Researcher: The target is aminoacrylate peracid reductase, and the site is a patch of loops with a small contribution from one strand. The binder is a nanobody, numbered sequentially along its chain.

Target sequence: MTIQRIRPSSRFCEVSIHNGVAYFAGQVPETTVEKNAYEQTKEVLSLIDQLLVEIGSHKSHILNAQVFLADMQDYAQFNQAWDEWVDVENPPSRATVEAKLAISAWKVEIVITAAV

Starting nanobody: EVQLVESGGGLVQPGGSLRLSCAASGRTFSTLNSGWFRQAPGQEREFVALIFKSGNYTDYSDSAKGRFTISRDNAKNTVYLQMNSLKPEDTGVYFCAAFDRHSGYWDYWGQGTQVTVSS

This is the structural model for those sequences.
């Protein structure tokens, strides 16, 4: 039984993979922190795409997405970026909730699992 | 790992200025977002200021806005807090702190430098 870990540190890793399923650390914006939720979501989704490529997967293989929004008033802007990005033939299951995020600049955080 | 060392604290009269420095070692500082917290005796540590590693975003507590300026010099692995118009309520230990996006939280802390504002 083997668990692959991508970029582990002393506290956590970016992705854990076991039995054909990848579990991602939460993804947050880094370069768009001064911008609105639409732009922050675009960045977060691009970071997810990069990790998917790194592990040999694709957004069509995402199983579940847990979305945390700092403010539910951003739901429409979040969905605008999501709808432009999502594979409409293979959408993941999704939950979207409001949560105070660890850094006030972050408007969105997304945690996914994906098939590998 | 990273070590953070603050300097520049001291005793200053109300209305005065101080510039705090935070030098980072052990890891490339350009990969870290940085900030300042402070703690008065008997009080909880409170947020003062934040600067992202790119320098493209800063944030301040309500008490710091307009009086304090955070900045960074990635070539020197240093973050600064310029504190102007100091008040007695600014008295406390000032801590440098840092994180990266993978931690998502303030994981790295300095030992603190004392700032005392009194006549």
């Amino acid at each position: 039984m083997t668990i692959q870990r991508i970029r582990p540190s002393s506290r956590f890793c970016e992705v854990s993979i076991h039995n054909g399923v990848a579990y991602f650390a939460g993804q947050v914006p880094e370069t768009t922190v001064e911008k609105n939720a639409y732009e922050q979501t675009k960045e977060v989704l691009s970071l997810i795409d990069q990790l998917l490529v790194e592990i040999g997967s694709h957004k069509s293989h995402i199983l579940n997405a847990q979305v945390f929004l700092a403010d539910m008033q951003d739901y429409a802007q979040f969905n605008q970026a999501w709808d432009e990005w999502v594979d409409v033939e293979n959408p993941p299951s999704r939950a979207t909730v409001e949560a105070k995020l660890a850094i006030s600049a972050w408007k969105v955080e997304i945690v996914i699992t994906a098939a590998v | 790992e990273v070590q953070l060392v603050e300097s520049g604290g001291g005793l200053v009269q109300p209305g005065g200025s101080l510039r705090l420095s935070c030098a980072a070692s052990g890891r490339t500082f350009s990969t870290l977002n940085s900030g300042w917290f402070r703690q008065a005796p008997g009080q909880e540590r409170e947020f003062v200021a934040l600067i992202f590693k790119s320098g493209n975003y800063t944030d301040y507590s309500d008490s710091a806005k307009g009086r304090f300026t955070i900045s960074r010099d990635n070539a020197k692995n240093t973050v600064y807090l310029q504190m102007n118009s100091l008040k007695p309520e600014d008295t406390g230990v000032y801590f440098c702190a840092a994180f990266d996006r993978h931690s998502g939280y303030w994981d790295y802390w300095g030992q603190g430098t004392q700032v005392t504002v009194s006549s």

Modeller: All structures and binding outcomes here are computed from models of the complex, not measured. Each variant is made from, and compared with, the parent sequence, meaning the best nanobody so far. The starting one has no reliable placement on the target, so its contacts are unknown.

Researcher: Does F99Y with D107E, both in CDR3, strengthen or weaken the complex?

Modeller: It is predicted to weaken it. The mutations add a hydroxyl to a ring and lengthen an acidic side chain, but the variant has no reliable placement either, so contacts cannot explain the loss.

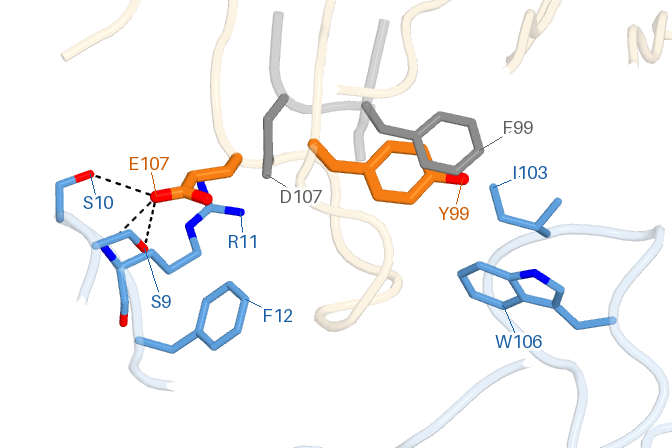
F99Y and D107E near target R11, F12, I103 and W106, with old side chains gray, new ones orange and target residues blue. Here and below, any dashes link polar atoms that lie close in one sampled model; the description keeps to bonds found in a majority of the models.

Researcher: Is binding diminished with L32Y in CDR1 and F99K in CDR3?

Modeller: Yes, predicted binding is diminished, and the pose stays uncertain. Trading a hydrophobic ring for a charge could be costly, but I cannot separate that from the bulkier residue at 32.

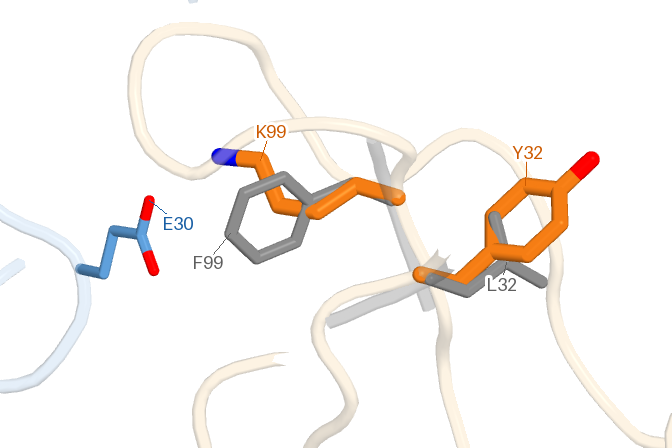
L32Y and F99K near target E30, with the old binder laid onto the new pose.

Researcher: Good or bad for binding: L50Y in CDR2 with D107G in CDR3?

Modeller: Bad, by prediction. One adds bulk, while the other removes a charge and loosens the backbone. No dependable pose emerges to show which matters.

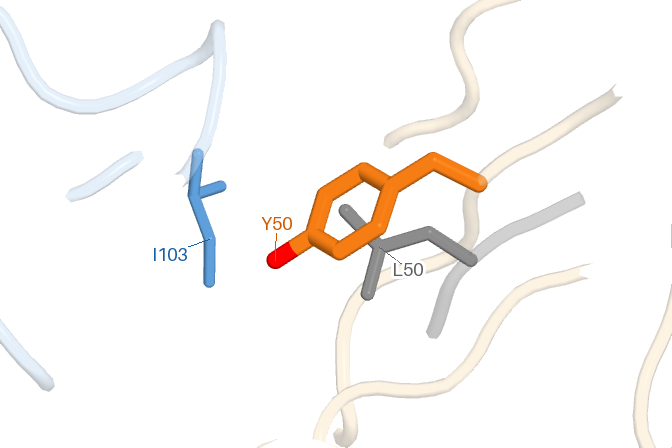
L50Y with target I103.

Researcher: I'm thinking about F99Y alone. Worth it?

Modeller: Probably not; binding is predicted to fall. The extra hydroxyl is unfavorable by itself, which may mean position 99 prefers a nonpolar side chain, though its surroundings remain unresolved.

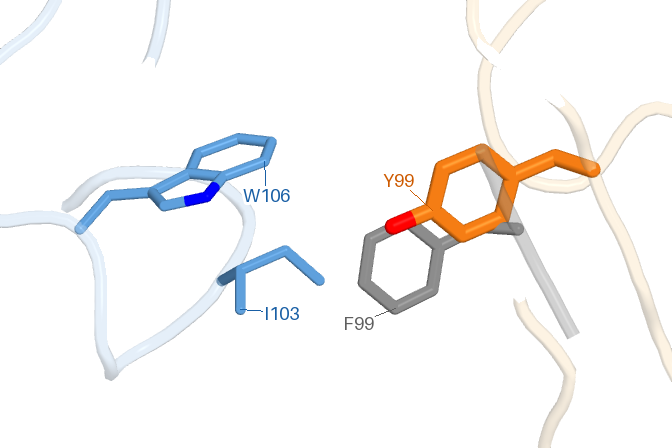
F99Y with target I103 and W106.

Researcher: Does K53P in CDR2, combined with F99K, strengthen or weaken the complex?

Modeller: It weakens the modelled complex, still without a settled pose. Both variants carrying F99K lose ground, but proline's restriction of the CDR2 backbone could also contribute here.

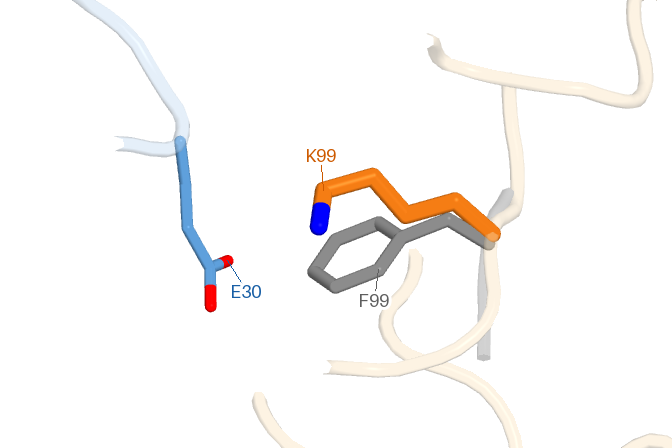
F99K near target E30, with the old binder superimposed on the new pose.

Researcher: Is binding diminished in the L50F variant?

Modeller: Yes, it is predicted to be. Neither aromatic tried at 50 improves on leucine, so a ring may fit poorly there, but I have no trustworthy contacts to confirm it. The starting nanobody remains the parent sequence.

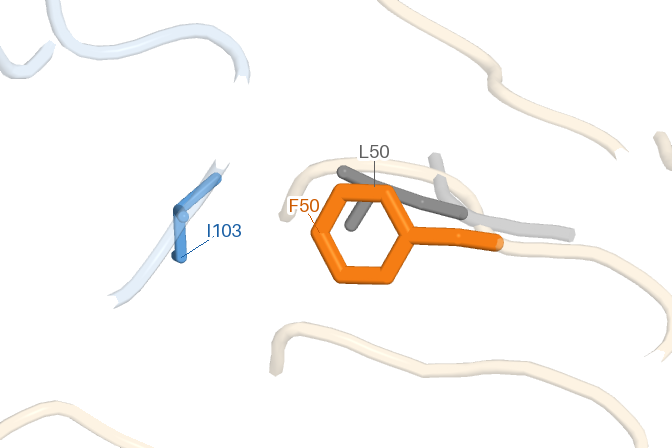
L50F with target I103.

Researcher: Good or bad for binding: G104L in CDR3?

Modeller: Good, in the prediction. The nanobody now takes a defined position, with its L104 against target F12 and W106. Leucine probably helps by covering these aromatic side chains, which glycine has little means of doing. This variant becomes the parent sequence.

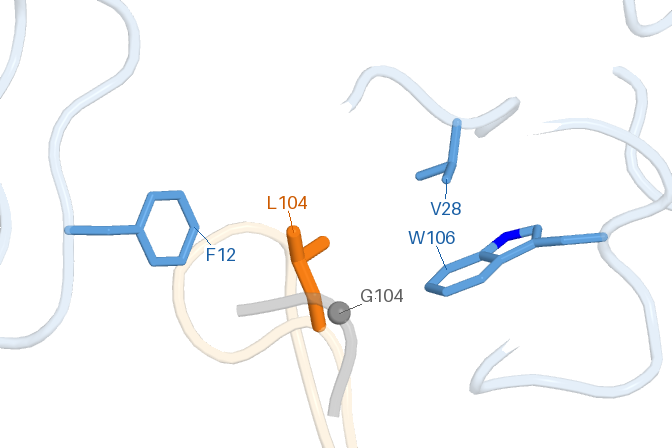
G104L with target F12, V28 and W106.

Researcher: Consider S54A in CDR2 with S103G and L104G in CDR3. Neither serine keeps a steady contact, while the leucine rests on target F12 and W106. Worth it?

Modeller: Probably not; binding is expected to fall, and the pose becomes uncertain. Lost leucine packing is one possibility, but two new glycines could also make CDR3 too flexible.

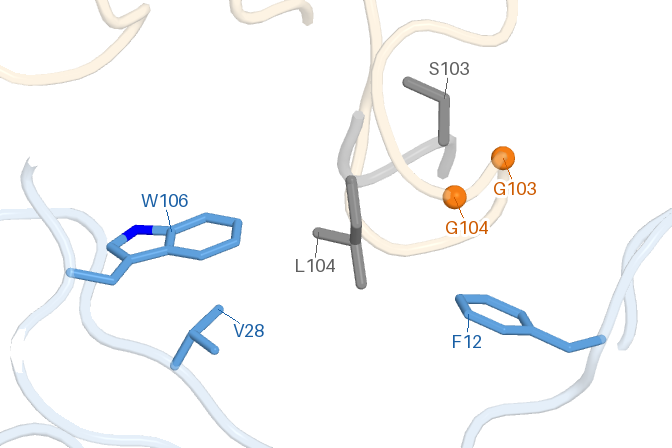
S103G and L104G with target F12, V28 and W106.

Researcher: With the binder's L104 retained, do S54A and S103G, at those same serines, strengthen or weaken the complex?

Modeller: They weaken it greatly in the prediction, and no clear pose remains. Keeping the leucine therefore does not protect the complex, and residues without steady contacts can still matter.

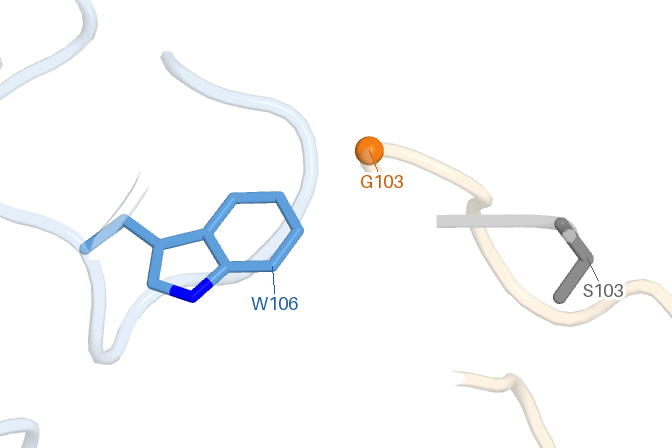
S103G near target W106, with the variant laid onto the parent's pose.

Researcher: Is binding diminished with N33L in CDR1 plus S103G? Neither original residue consistently touches the target.

Modeller: Yes, computed binding is diminished, and the placement is unreliable. S103G recurs in these losses, so this pair says little about leucine at 33 by itself.

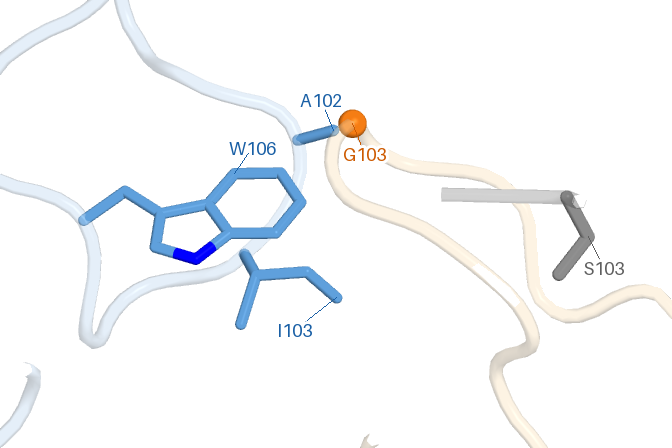
S103G near target A102, I103 and W106, with the variant laid onto the parent's pose.

Researcher: In CDR2, Y57 lies against target V33, E34 and A105, and D59 hydrogen-bonds to target S104. In CDR3, D107 forms a salt bridge with target R11. Good or bad: Y57W, D59W and D107E together?

Modeller: Very bad for predicted binding, with no convincing pose left. Two tryptophans may crowd the CDR2 contact, and the longer glutamate may misalign the salt bridge despite keeping its charge. No single mutation can be blamed.

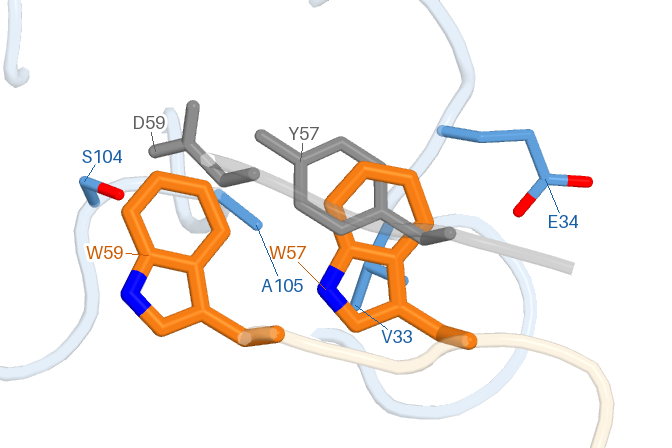
Y57W and D59W with target V33, E34, S104 and A105.

Researcher: What about S103G alone, where the serine has no stable target contact? Worth it?

Modeller: Probably not; binding is predicted to fall sharply, and the defined pose disappears. This mutation is enough to do the damage. Direct contacts do not explain it, but serine may help hold CDR3 in a shape that glycine lets slip.

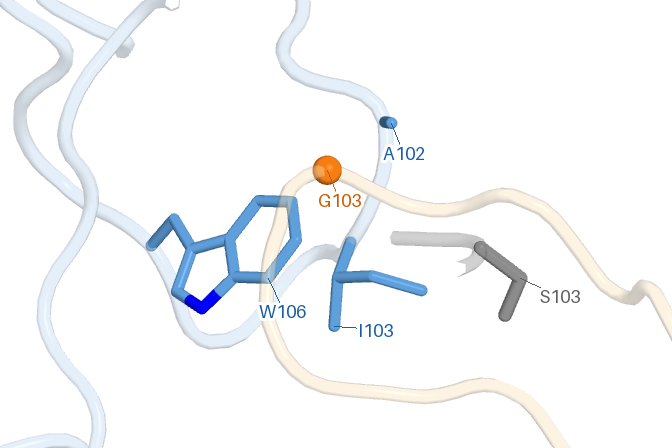
S103G beside target A102, I103 and W106, with the variant superimposed on the parent's pose.

Researcher: G55 in CDR2 also lacks a steady contact. Does G55A with S103G strengthen or weaken the complex?

Modeller: It weakens the predicted complex and leaves the pose unresolved. As with N33L, the loss is milder than for S103G alone, so the accompanying mutation may compensate in part. The parent sequence still carries only G104L.

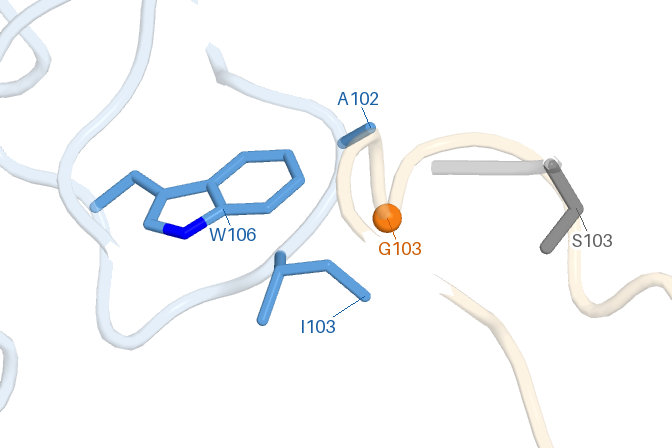
S103G with target A102, I103 and W106, the variant overlaid on the parent's pose.

Researcher: Is binding diminished with N33L, G55A and L104G together? Of the old residues, only the leucine has steady partners, target F12 and W106.

Modeller: No; predicted binding is greatly enhanced, and the pose shifts. Binder L33 nestles against target I103 and W106, binder A55 meets target T31, and the restored glycine only grazes target A102. Elsewhere, binder E1 gains a hydrogen bond to the backbone of target S10, while binder F29 and L32 settle against target R7 and E30, respectively.

The shift costs the contact of binder F52 with target A105, the salt bridge from binder K53 to target E30, and the hydrogen bond from binder D59 to target S104. Replacing polar asparagine with leucine plausibly lets CDR1 cover the hydrophobic patch, making the CDR3 leucine dispensable. The credit belongs to the combination, though, and this variant becomes the parent sequence.

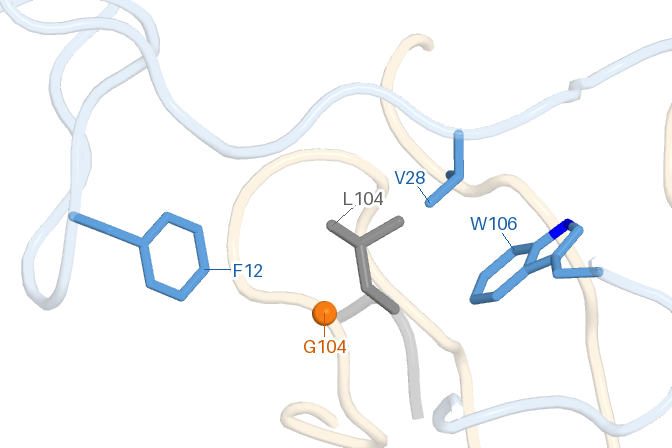
L104G with target F12, V28 and W106.

Researcher: In CDR3, R101 now forms salt bridges with target E14 and E30, and S103 sits against target F12. Good or bad: R101E with S103N?

Modeller: Very bad, by prediction, and the nanobody loses its clear placement. Putting a negative charge beside two target glutamates probably turns attraction into repulsion. The larger asparagine may also fit poorly against the target's ring.

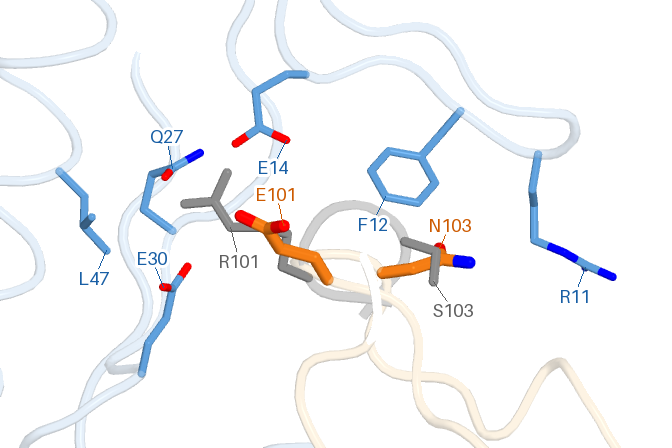
R101E and S103N with target R11, F12, E14, Q27 and E30.

Researcher: I'm thinking about F29V, F52H and F99Y, one in each CDR. F29 contacts target R7; F52 contacts target V33, I103 and W106; and F99 contacts target A102, I103 and W106. Worth it?

Modeller: Probably not; a large fall in binding is predicted, with no dependable pose. Histidine and tyrosine both bring polar groups to a hydrophobic patch, where burying them is likely costly. That fits the earlier loss with F99Y, although the three effects are not separated.

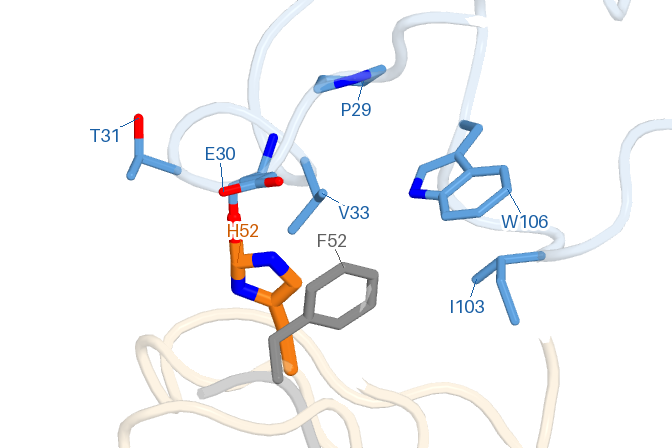
F52H with target P29, E30, T31, V33, I103 and W106.

Researcher: Binder S54 just brushes target E30 and T31, and binder F99 lies against target A102, I103 and W106. Does S54A with F99I strengthen or weaken the complex?

Modeller: It strengthens the modelled complex, and both mutations are kept. Binder A54 makes the same glancing contacts, and I99 packs only against target I103. Binder Y105 gains a contact with target A102, while binder F29 leaves target R7. Isoleucine stays nonpolar but takes less room, which may let its neighbors settle better. The contacts do not establish that, and S54A could contribute.

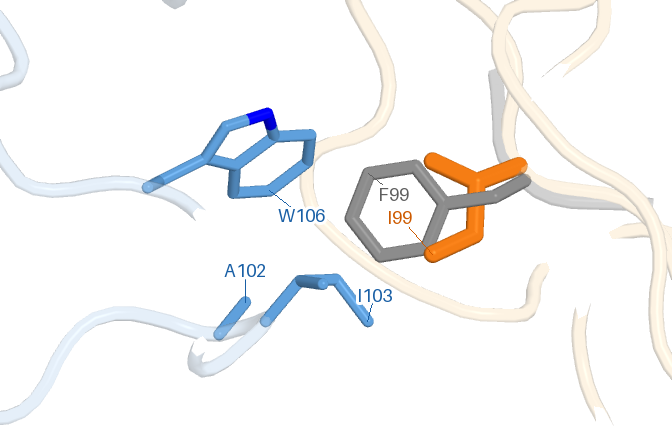
F99I with target A102, I103 and W106.

Researcher: Which design is best overall?

Modeller: The one carrying N33L, S54A, G55A and F99I, with position 104 back to glycine. Its predicted binding is far better than that of the starting nanobody, though confidence in the interface is only moderate.

Final sequence: EVQLVESGGGLVQPGGSLRLSCAASGRTFSTLLSGWFRQAPGQEREFVALIFKAANYTDYSDSAKGRFTISRDNAKNTVYLQMNSLKPEDTGVYFCAAIDRHSGYWDYWGQGTQVTVSS

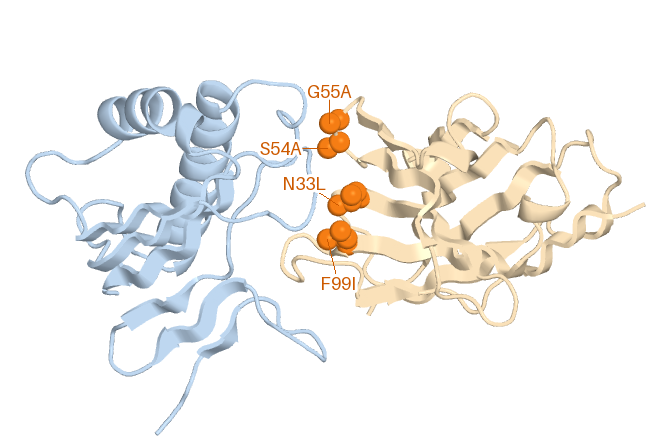
The whole final complex, with the target pale blue, the binder pale orange and side chains that differ from the start as orange spheres.

Researcher: What does this target want from a binder?

Modeller: The predictions favor nonpolar cover over target I103 and W106. Binder L33 and F52 reach both, while I99 and the binder's own W106 add packing on target I103. Alongside, the aromatic binder Y57 covers target V33, E34 and A105, and the small binder A55 fits against target T31.

Around that core, they favor complementary polar groups: positive binder R101 with target E30, negative binder D107 with target R11, and binder H102 hydrogen-bonded to target E14. Binder D100 and S103 lie against target F12, while binder E1 and R27 hydrogen-bond to the target backbone at S10 and P8, respectively. Several of these positions are never mutated, so their roles rest on the modelled structure alone.

The predictions argue most directly against glycine at binder position 103, tyrosine at 99 and phenylalanine at 50, each unfavorable alone. On the weaker evidence of combined mutations, they also discourage reversing the charge at 101, putting tryptophans at 57 and 59, and bringing polar side chains into the hydrophobic contact at 52 or 99.